Designing an antibody against a Rhynchospora EF-hand protein

The site on this EF-hand domain-containing protein from Rhynchospora mixes oily and polar side chains across helices and loops. Covering such a surface poses a chemical problem: burying nonpolar groups is favorable, but polar groups stripped of water need new partners.

Target sequence: MSVELLDGTTILGFIEDEVAFNTLIDARFASLDSDSDGKLTYTEMEKELMSLRVLGSYFGAMDESSLSHDEAAQLYQGLFKQFDKDGDGMVNLEEFKMEMKEVMLAVAHGLGFVPVQMVVEEGSFLKRAVERELNIQFAGFSV

Starting antibody variable domains: VH: EVQLVESGGGLIQPGGSLRLSCAASGLDLRYYTMHWVRQAPGKGLEWVSVLGLFDFTSYADSVKGRFTISRNNSKNTLYLQMNSLRAEDTAIYYCARLRNPYLDSWGQGTLVTVSS VL: DIQMTQSPSSVSASVGDRVTITCRASQGISNYLAWYQQKPGKAPQLLIYAASSLQSGVPPRFSGSGSGTDFTLTITSLQPEDFASYYCQQAYSGPRATFGGGTKVEIK

A model of the two together, with the target as the first chain:
Amino acid sequence: MSVELLDGTTILGFIEDEVAFNTLIDARFASLDSDSDGKLTYTEMEKELMSLRVLGSYFGAMDESSLSHDEAAQLYQGLFKQFDKDGDGMVNLEEFKMEMKEVMLAVAHGLGFVPVQMVVEEGSFLKRAVERELNIQFAGFSV
Amino acid sequence: EVQLVESGGGLIQPGGSLRLSCAASGLDLRYYTMHWVRQAPGKGLEWVSVLGLFDFTSYADSVKGRFTISRNNSKNTLYLQMNSLRAEDTAIYYCARLRNPYLDSWGQGTLVTVSS
Amino acid sequence: DIQMTQSPSSVSASVGDRVTITCRASQGISNYLAWYQQKPGKAPQLLIYAASSLQSGVPPRFSGSGSGTDFTLTITSLQPEDFASYYCQQAYSGPRATFGGGTKVEIK
Repeated sequence: MSVELLDGTTILGFIEDEVAFNTLIDARFASLDSDSDGKLTYTEMEKELMSLRVLGSYFGAMDESSLSHDEAAQLYQGLFKQFDKDGDGMVNLEEFKMEMKEVMLAVAHGLGFVPVQMVVEEGSFLKRAVERELNIQFAGFSV
Repeated sequence: EVQLVESGGGLIQPGGSLRLSCAASGLDLRYYTMHWVRQAPGKGLEWVSVLGLFDFTSYADSVKGRFTISRNNSKNTLYLQMNSLRAEDTAIYYCARLRNPYLDSWGQGTLVTVSS
Repeated sequence: DIQMTQSPSSVSASVGDRVTITCRASQGISNYLAWYQQKPGKAPQLLIYAASSLQSGVPPRFSGSGSGTDFTLTITSLQPEDFASYYCQQAYSGPRATFGGGTKVEIK
């Protein structure tokens, strides 16, 4: 985990970089699909949903422990339902790809344009978005 | 330009029900966390409810089980269904948009009066 | 839950006065604090974010300071349009928007 400084433009820039975004999506799905059946269960998705830091989108929050048990359960069940469009308890690659973009758009709008500090999981979509932004800034200075 | 316009307030007897609306323009409610905040006459701001991303909801203990927050994305409108109203629910009700971490856009409010 | 204690509850002041309002969080919230101004009969408006950063269009006579648990809003040289109620809000822990009790600044 790391503490990163980001805003909505960090996320939007990543989503609009179709090569970077689709490359990570495909790799992430493959890594989460532990039995290689082309589908993800709730258990396989749970860590990925937690890494999106949805509460950080609300208030830049550093502490998800303030949720009640019922609120935490509702949050992650709602997030999984967003991915499981046909209600079969499983998420295929097409659902994962389409809905992850929608999730990250929502996070970007929630973050807005005022930079915030946020705890970010290593290897998460948010971490990769931050790394992409920094690499572009560094490349501008390396000449 | 972001605009939030509340409506649906009025005078109601204890035990009654009202549905407040918050019509949004200049933003797409699908992508924003929205709050209801109320203010009793002469009192401070009291958080009531949030409709977060991915249909996450949370409520103040004082309204839990009686109030329901929702939205209709095709109408770009946020709602607060208020049931089993009590005198202490008398307040001006504001809707507000979170633009992390701040409530940066507020409606003008709608007055709810619960009185015998 | 994080509780926000705001003081004073009211202050009577004259144009030109310096006004100081304090807000205390029940636990450390770093600089995740906002101040809102509410003029009579109007909705609240964001005044200060991140404890000390002025929202666009806010006059420089407003300033915010503090970190951790203790925060201050200061108005140097109060103007007629500054007679309003002021609220702090913690932005550290959600999903609740937790407000202080408010401070009404009234003309003396």

Numbering is sequential along each chain. All structures and effects come from a prediction model, so real binding may differ. Each variant is compared with the working design, the best so far. The starting antibody has no reliably predicted placement, so its contacts are unknown.

Q: What comes of heavy-chain T to E at position 33, T to L at 57 and S to K at 58, with light-chain Y to F at 49?

A: Predicted affinity decreases. The placement remains uncertain, leaving no contacts to explain why.

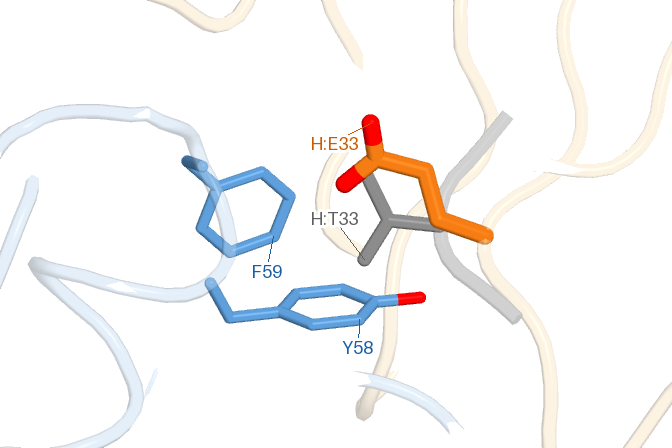
Heavy-chain T to E at 33 near target Y58 and F59, with the old side chain gray, the new orange and the target blue. Throughout, dashed lines are the polar contacts of just the one model drawn; the discussion ignores those that don't recur across predictions.

Q: How about heavy-chain F to L at position 54, F to E at 56 and L to M at 98, with light-chain Y to T at 92?

A: This is a poorer predicted binder. Aromatic surface is lost, but without a dependable pose the cause is unknown.

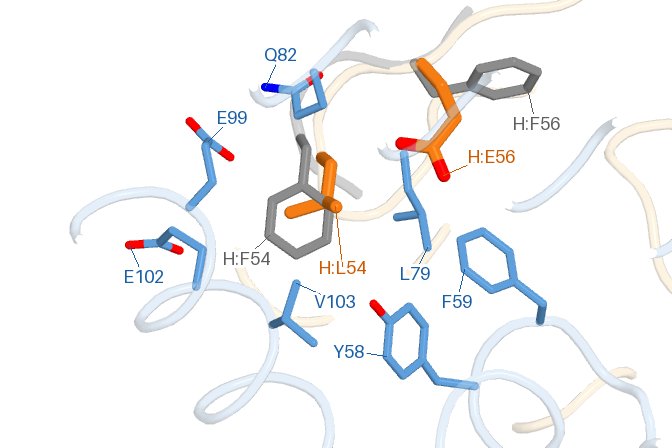
Heavy-chain F to L at 54 and F to E at 56, overlaid near target Y58, F59, L79 and V103.

Q: What follows from heavy-chain L to R at position 98 and N to G at 100, both in CDR-H3?

A: The pair is predicted to improve binding and enters the working design. A defined pose emerges. Heavy-chain R98 hydrogen-bonds to the backbone of target Y58 and rests against F59, while heavy-chain G100 forms a backbone-to-backbone hydrogen bond with target H109. Arginine offers long-reaching donors and glycine may let the loop approach closely, though their contributions cannot be separated.

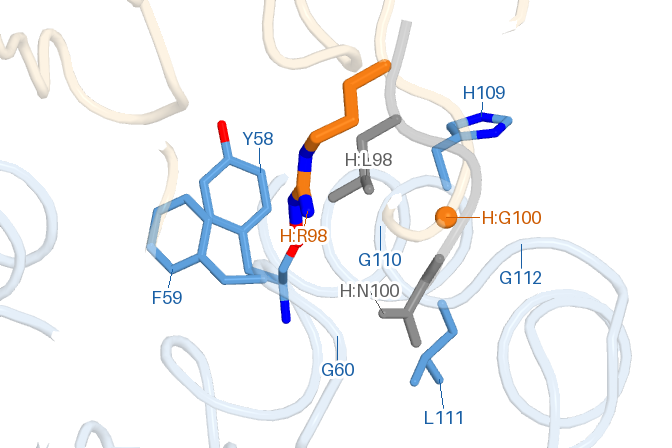
Heavy-chain L to R at 98 and N to G at 100, with target Y58, F59 and H109.

Q: Heavy-chain F56 lies against target F59, E71, Q74 and L75, and heavy-chain P101 grazes target G60 and G110. What do F to L at position 56 and P to A at 101 do?

A: Predicted affinity decreases sharply, and the pose becomes unreliable. Leucine may cover the patch less well than a flat ring, or losing proline may loosen the loop.

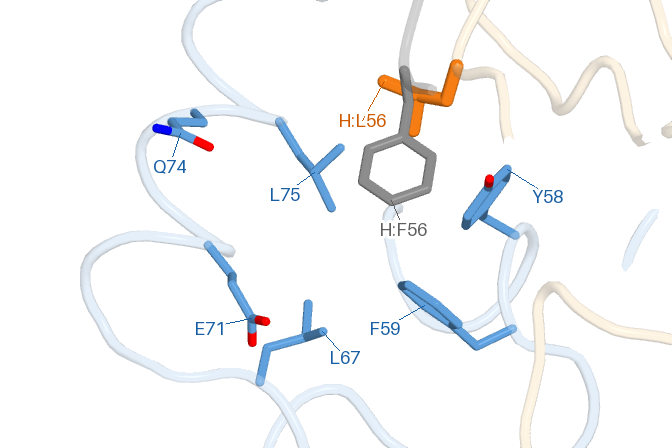
Heavy-chain F to L at 56, with target F59, E71, Q74 and L75.

Q: Heavy-chain S58 hydrogen-bonds to target E71, and heavy-chain R99 leans on target F113. What about S to M at position 58 and R to N at 99?

A: These mutations are predicted to impair binding. Heavy-chain M58 touches target E71 without a hydrogen bond, heavy-chain N99 only skims target H109, G112 and F113, and heavy-chain Y31 loses its packing against target H109. Methionine's lack of a hydroxyl and asparagine's short reach may both matter.

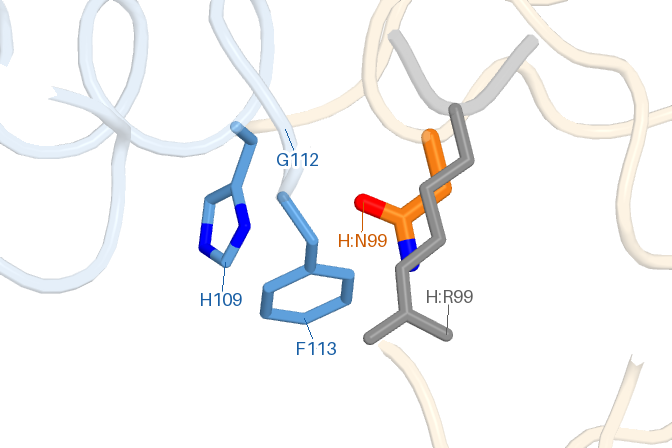
Heavy-chain R to N at 99, with target H109, G112 and F113.

Q: Heavy-chain Y32 touches and hydrogen-bonds to target H109, while light-chain Y32 brushes target V116. What happens with heavy-chain Y to G and light-chain Y to L, each at position 32?

A: The result is a poorer predicted binder with no trustworthy placement. The heavy-chain mutation is the likelier cause, since glycine replaces neither ring nor hydroxyl.

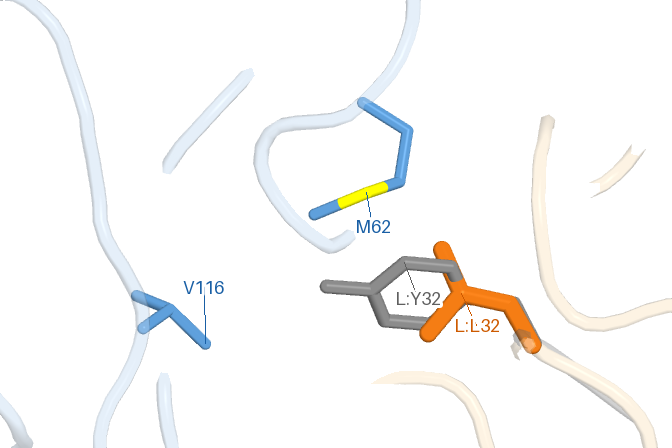
Light-chain Y to L at 32, overlaid near target M62 and V116.

Q: Heavy-chain F56 shares target F59 with light-chain P95, which also meets target L67. How do heavy-chain F to W at position 56 and light-chain P to N at 95 fare?

A: They are predicted to impair binding severely, leaving the pose unresolved. Tryptophan may be too bulky, and asparagine puts a polar group against an oily surface.

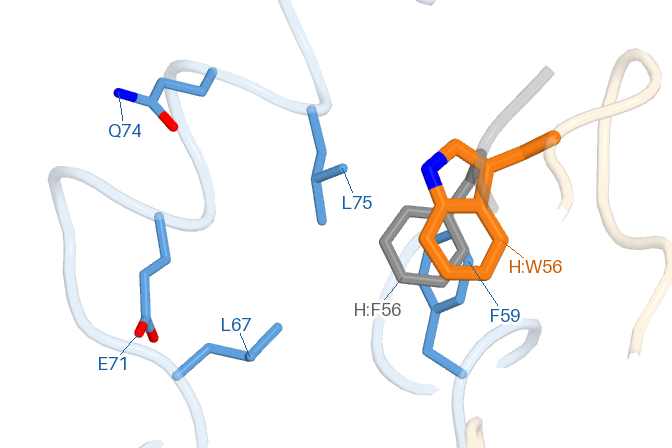
Heavy-chain F to W at 56, with target F59, L67, E71, Q74 and L75.

Q: Heavy-chain R30 forms a salt bridge with target E102, and heavy-chain T33 lightly touches target Y58. What results from R to K at position 30 and T to S at 33?

A: Predicted affinity increases, and both join the working design. Heavy-chain K30 has no steady contact here, but heavy-chain S33 sits more fully against target Y58. Shedding a methyl group may allow a closer fit that outweighs the lost salt bridge.

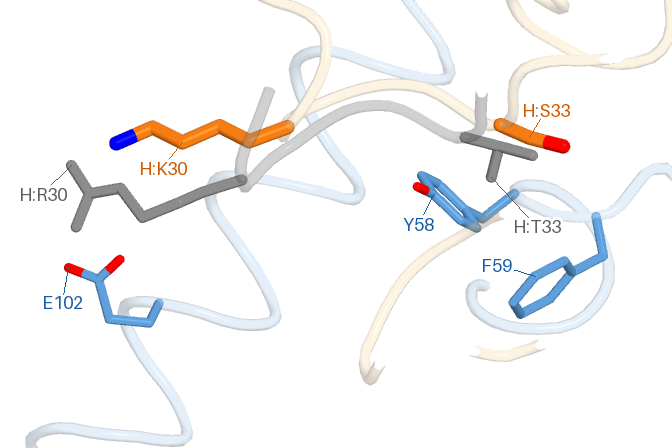
Heavy-chain R to K at 30 and T to S at 33, with target Y58, F59 and E102.

Q: Heavy-chain Y31 contacts target L105, A106 and H109; heavy-chain S33 and L53 meet target Y58, with the leucine also reaching target A106; and heavy-chain F54 covers target G78, L79, Q82 and V103. What about Y to L at position 31, S to D at 33, L to E at 53 and F to G at 54?

A: This is a far poorer predicted binder, with no credible pose. Removing two rings and bringing acids onto a largely nonpolar surface probably both carry a cost.

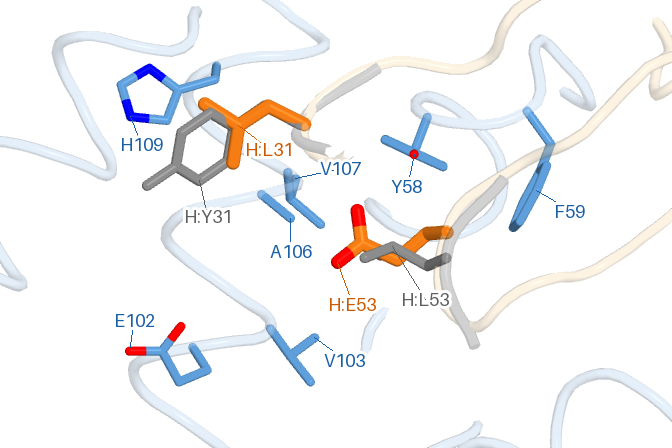
Heavy-chain L to E at 53 and Y to L at 31, overlaid near target Y58, A106 and H109.

Q: Heavy-chain L53 touches target Y58 and A106, hydrogen-bonding to the former through its backbone. Light-chain Y92 touches target M62 and D63, with a backbone hydrogen bond to M62. What do heavy-chain L to Y at position 53 and light-chain Y to M at 92 bring?

A: Predicted affinity decreases. Heavy-chain Y53 keeps the packing and bonds to the backbone of target A106 and G110, but both earlier hydrogen bonds vanish and light-chain M92 makes only glancing contact. Heavy-chain F56 loses target L75, and light-chain P95 loses target L67, suggesting that the new bonds come at the expense of fit elsewhere.

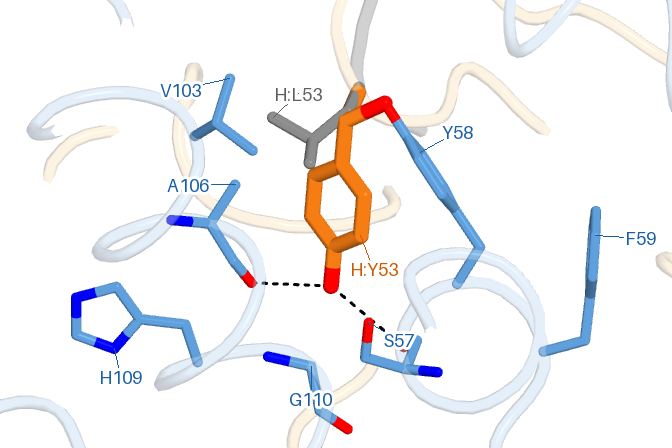
Heavy-chain L to Y at 53, with target Y58, A106 and G110.

Q: Heavy-chain P101 skims target G60 and V116, and light-chain G94 skims target F59, A61 and S66. What is the effect of heavy-chain P to R at position 101 and light-chain G to F at 94?

A: A large decrease in predicted affinity follows, and the placement becomes uncertain. The larger side chains may not fit with the surrounding loops as they stand.

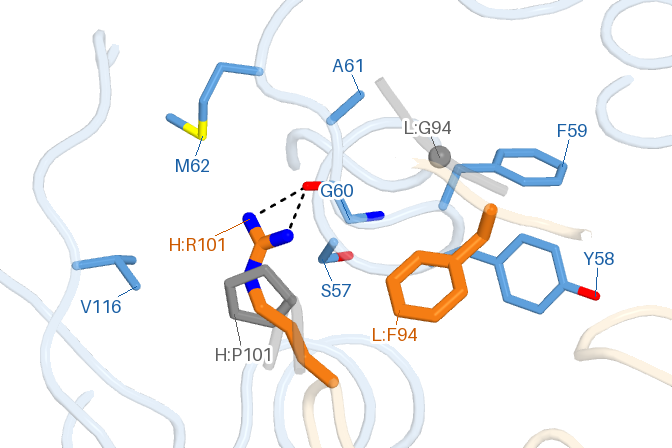
Heavy-chain P to R at 101 and light-chain G to F at 94, with target F59, G60 and A61.

Q: Heavy-chain F54 and F56 lie on the target helix bearing L75 and L79, heavy-chain R99 brushes target H109 and F113, and heavy-chain Y102 has no lasting contact. What about F to V at position 54, F to E at 56, R to L at 99 and Y to V at 102?

A: The set is predicted to impair binding greatly, and no dependable pose remains. Losing both phenylalanines is a plausible cause, especially with an acid placed near target E71.

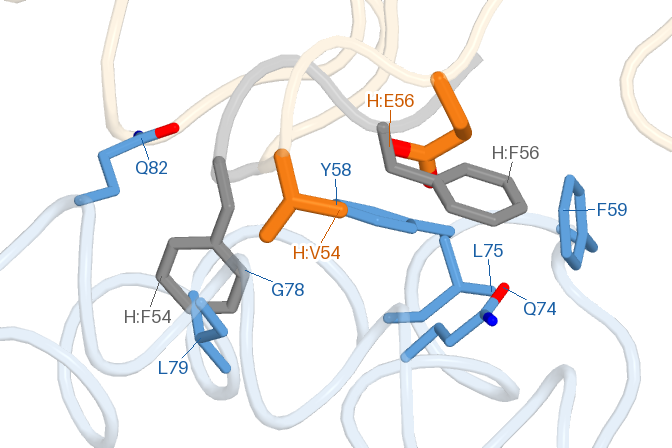
Heavy-chain F to V at 54 and F to E at 56, with target F59, L75 and L79.

Q: Heavy-chain T57 hydrogen-bonds through its backbone to target Q74, while heavy-chain R99 and P101 and light-chain G94 touch the target only lightly. What happens with heavy-chain T to L at position 57, R to Q at 99 and P to R at 101, plus light-chain G to F at 94?

A: This is a better predicted binder and becomes the working design. The pose shifts. Heavy-chain L57 keeps the backbone bond, and heavy-chain Q99 hydrogen-bonds to target H109 and rests on F113. Heavy-chain R101 bonds to the backbone of target G60. Light-chain F94 lies against target F59 and G60, with a backbone-to-backbone bond to F59.

Heavy-chain R98 gains a bond to the backbone of target S57 but leaves F59. Heavy-chain Y31 loses its packing on target H109, and heavy-chain L53 its bond to target Y58. Since the mutations at 101 and 94 fare badly as a pair, their benefit apparently depends on heavy-chain L57, Q99 or both, perhaps through the shifted pose.

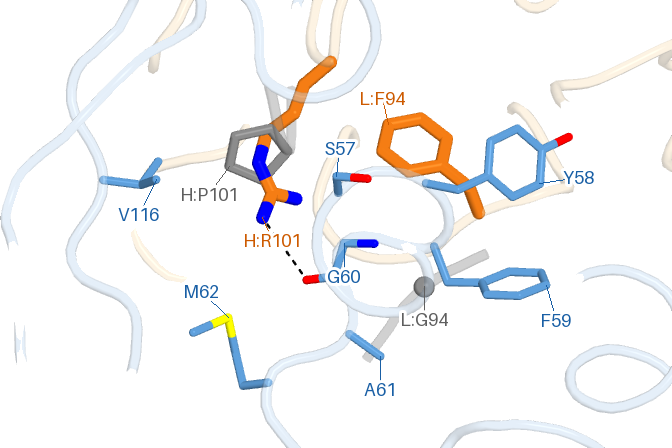
Light-chain G to F at 94 and heavy-chain P to R at 101, with target S57, F59 and G60.

Q: Heavy-chain F56 and light-chain F94 both touch target F59, heavy-chain R98 bonds to the backbone of target S57 and Y58, and heavy-chain Q99 bonds to target H109. How do heavy-chain F to W at position 56, R to D at 98 and Q to K at 99 fare with light-chain F to I at 94?

A: Predicted affinity decreases steeply, with no reliable pose. Aspartate cannot donate arginine's hydrogen bonds, and tryptophan may again crowd its patch, but no single cause is isolated.

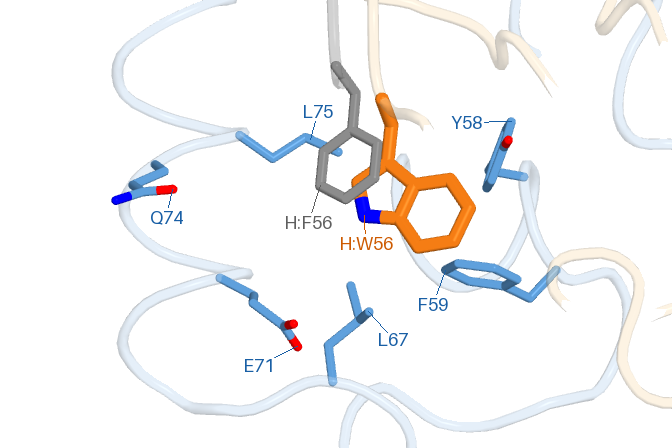
Heavy-chain F to W at 56, with target Y58, F59, Q74 and L75.

Q: Heavy-chain Y32 still bonds to target H109, and heavy-chain S33 now only grazes target Y58. What comes of Y to K at position 32 and S to R at 33?

A: Binding is predicted to be greatly impaired, and the placement is unclear. Lysine gives up the ring against histidine, and arginine probably needs more room than serine leaves.

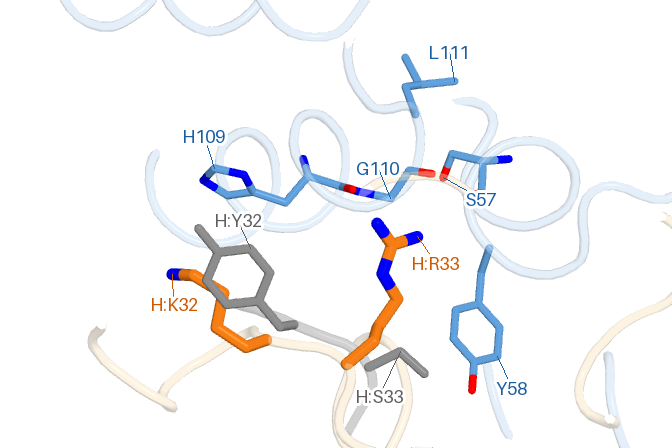
Heavy-chain S to R at 33 and Y to K at 32, overlaid near target Y58 and H109.

Q: Heavy-chain S33 and L53 both neighbor target Y58, and the leucine also meets target A106. What about S to E at position 33 and L to Y at 53?

A: The variant is a much poorer predicted binder. Heavy-chain E33 merely brushes target Y58, while heavy-chain Y53 keeps the packing and bonds to the backbone of target G110. Heavy-chain F54, F56 and R98 lose, respectively, their contacts with target G78, Q74 and S57. The added bulk may push neighbors out of place.

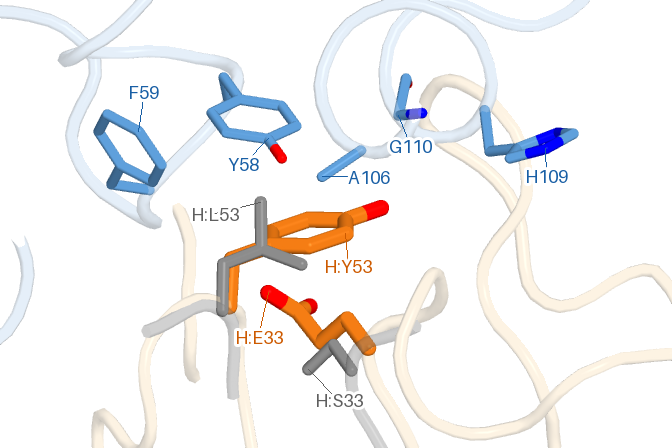
Heavy-chain L to Y at 53 and S to E at 33, with target Y58, A106 and G110.

Q: Heavy-chain Y31 hydrogen-bonds to target E102 and touches L105, while heavy-chain F54 nestles among target V54, L75, G78, L79, Q82, V103 and A106. What follows from Y to I at position 31 and F to Y at 54?

A: Predicted affinity decreases greatly. Heavy-chain I31 meets only target A106, and heavy-chain Y54 keeps only target L79 and V103. Heavy-chain Y32 loses its bond to target H109, heavy-chain F56 loses target Y58, and light-chain Y92 loses target M62. A hydroxyl is probably missed at 31 and unwelcome in the oily pocket around 54.

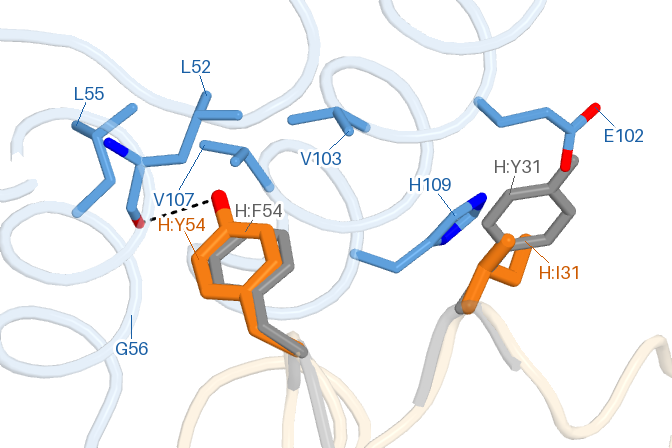
Heavy-chain F to Y at 54 and Y to I at 31, overlaid near target E102, V103 and H109.

The best design overall carries heavy-chain K30, S33, L57, R98, Q99, G100 and R101 with light-chain F94. It is a far better predicted binder than the start, although its modelled interface is only moderately confident.

Final sequence: VH: EVQLVESGGGLIQPGGSLRLSCAASGLDLKYYSMHWVRQAPGKGLEWVSVLGLFDFLSYADSVKGRFTISRNNSKNTLYLQMNSLRAEDTAIYYCARRQGRYLDSWGQGTLVTVSS VL: DIQMTQSPSSVSASVGDRVTITCRASQGISNYLAWYQQKPGKAPQLLIYAASSLQSGVPPRFSGSGSGTDFTLTITSLQPEDFASYYCQQAYSFPRATFGGGTKVEIK

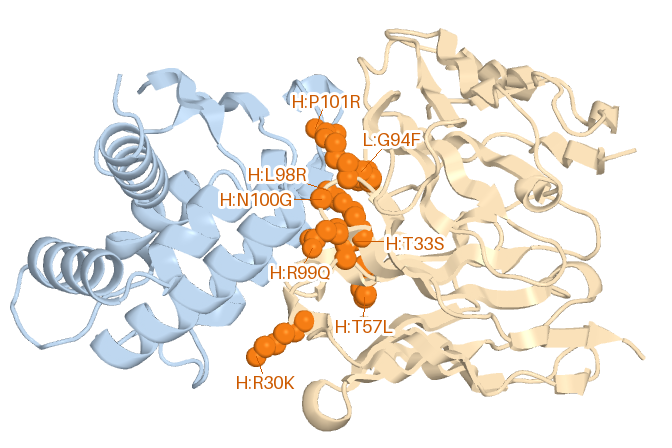
The final complex, with the target pale blue, the antibody pale orange and side chains that differ from the start as orange spheres.

The predictions favor a nonpolar core: phenylalanines at heavy-chain 54 and 56 against the target helices, and leucine at heavy-chain 53 between target Y58 and A106. Light-chain F94 and P95 cover target F59, while light-chain Y92 and Y49 meet target M62 and V114.

Around that core, they favor hydrogen-bond partners. Heavy-chain R98 and R101 reach the backbone of target S57, Y58 and G60, with R101 and light-chain F94 favored only alongside heavy-chain L57 and Q99. Heavy-chain Y32, Q99 and the backbone of G100 engage target H109. Heavy-chain Y31 bonds to target E102, with which heavy-chain K30 forms a salt bridge in the final model.

The predictions disfavor large or charged residues at heavy-chain 33, tyrosine or an acid at 53, and every tested replacement of the rings at 31, 32, 54 and 56. Because all mutations come in groups, these preferences are inferences and may depend on neighboring residues.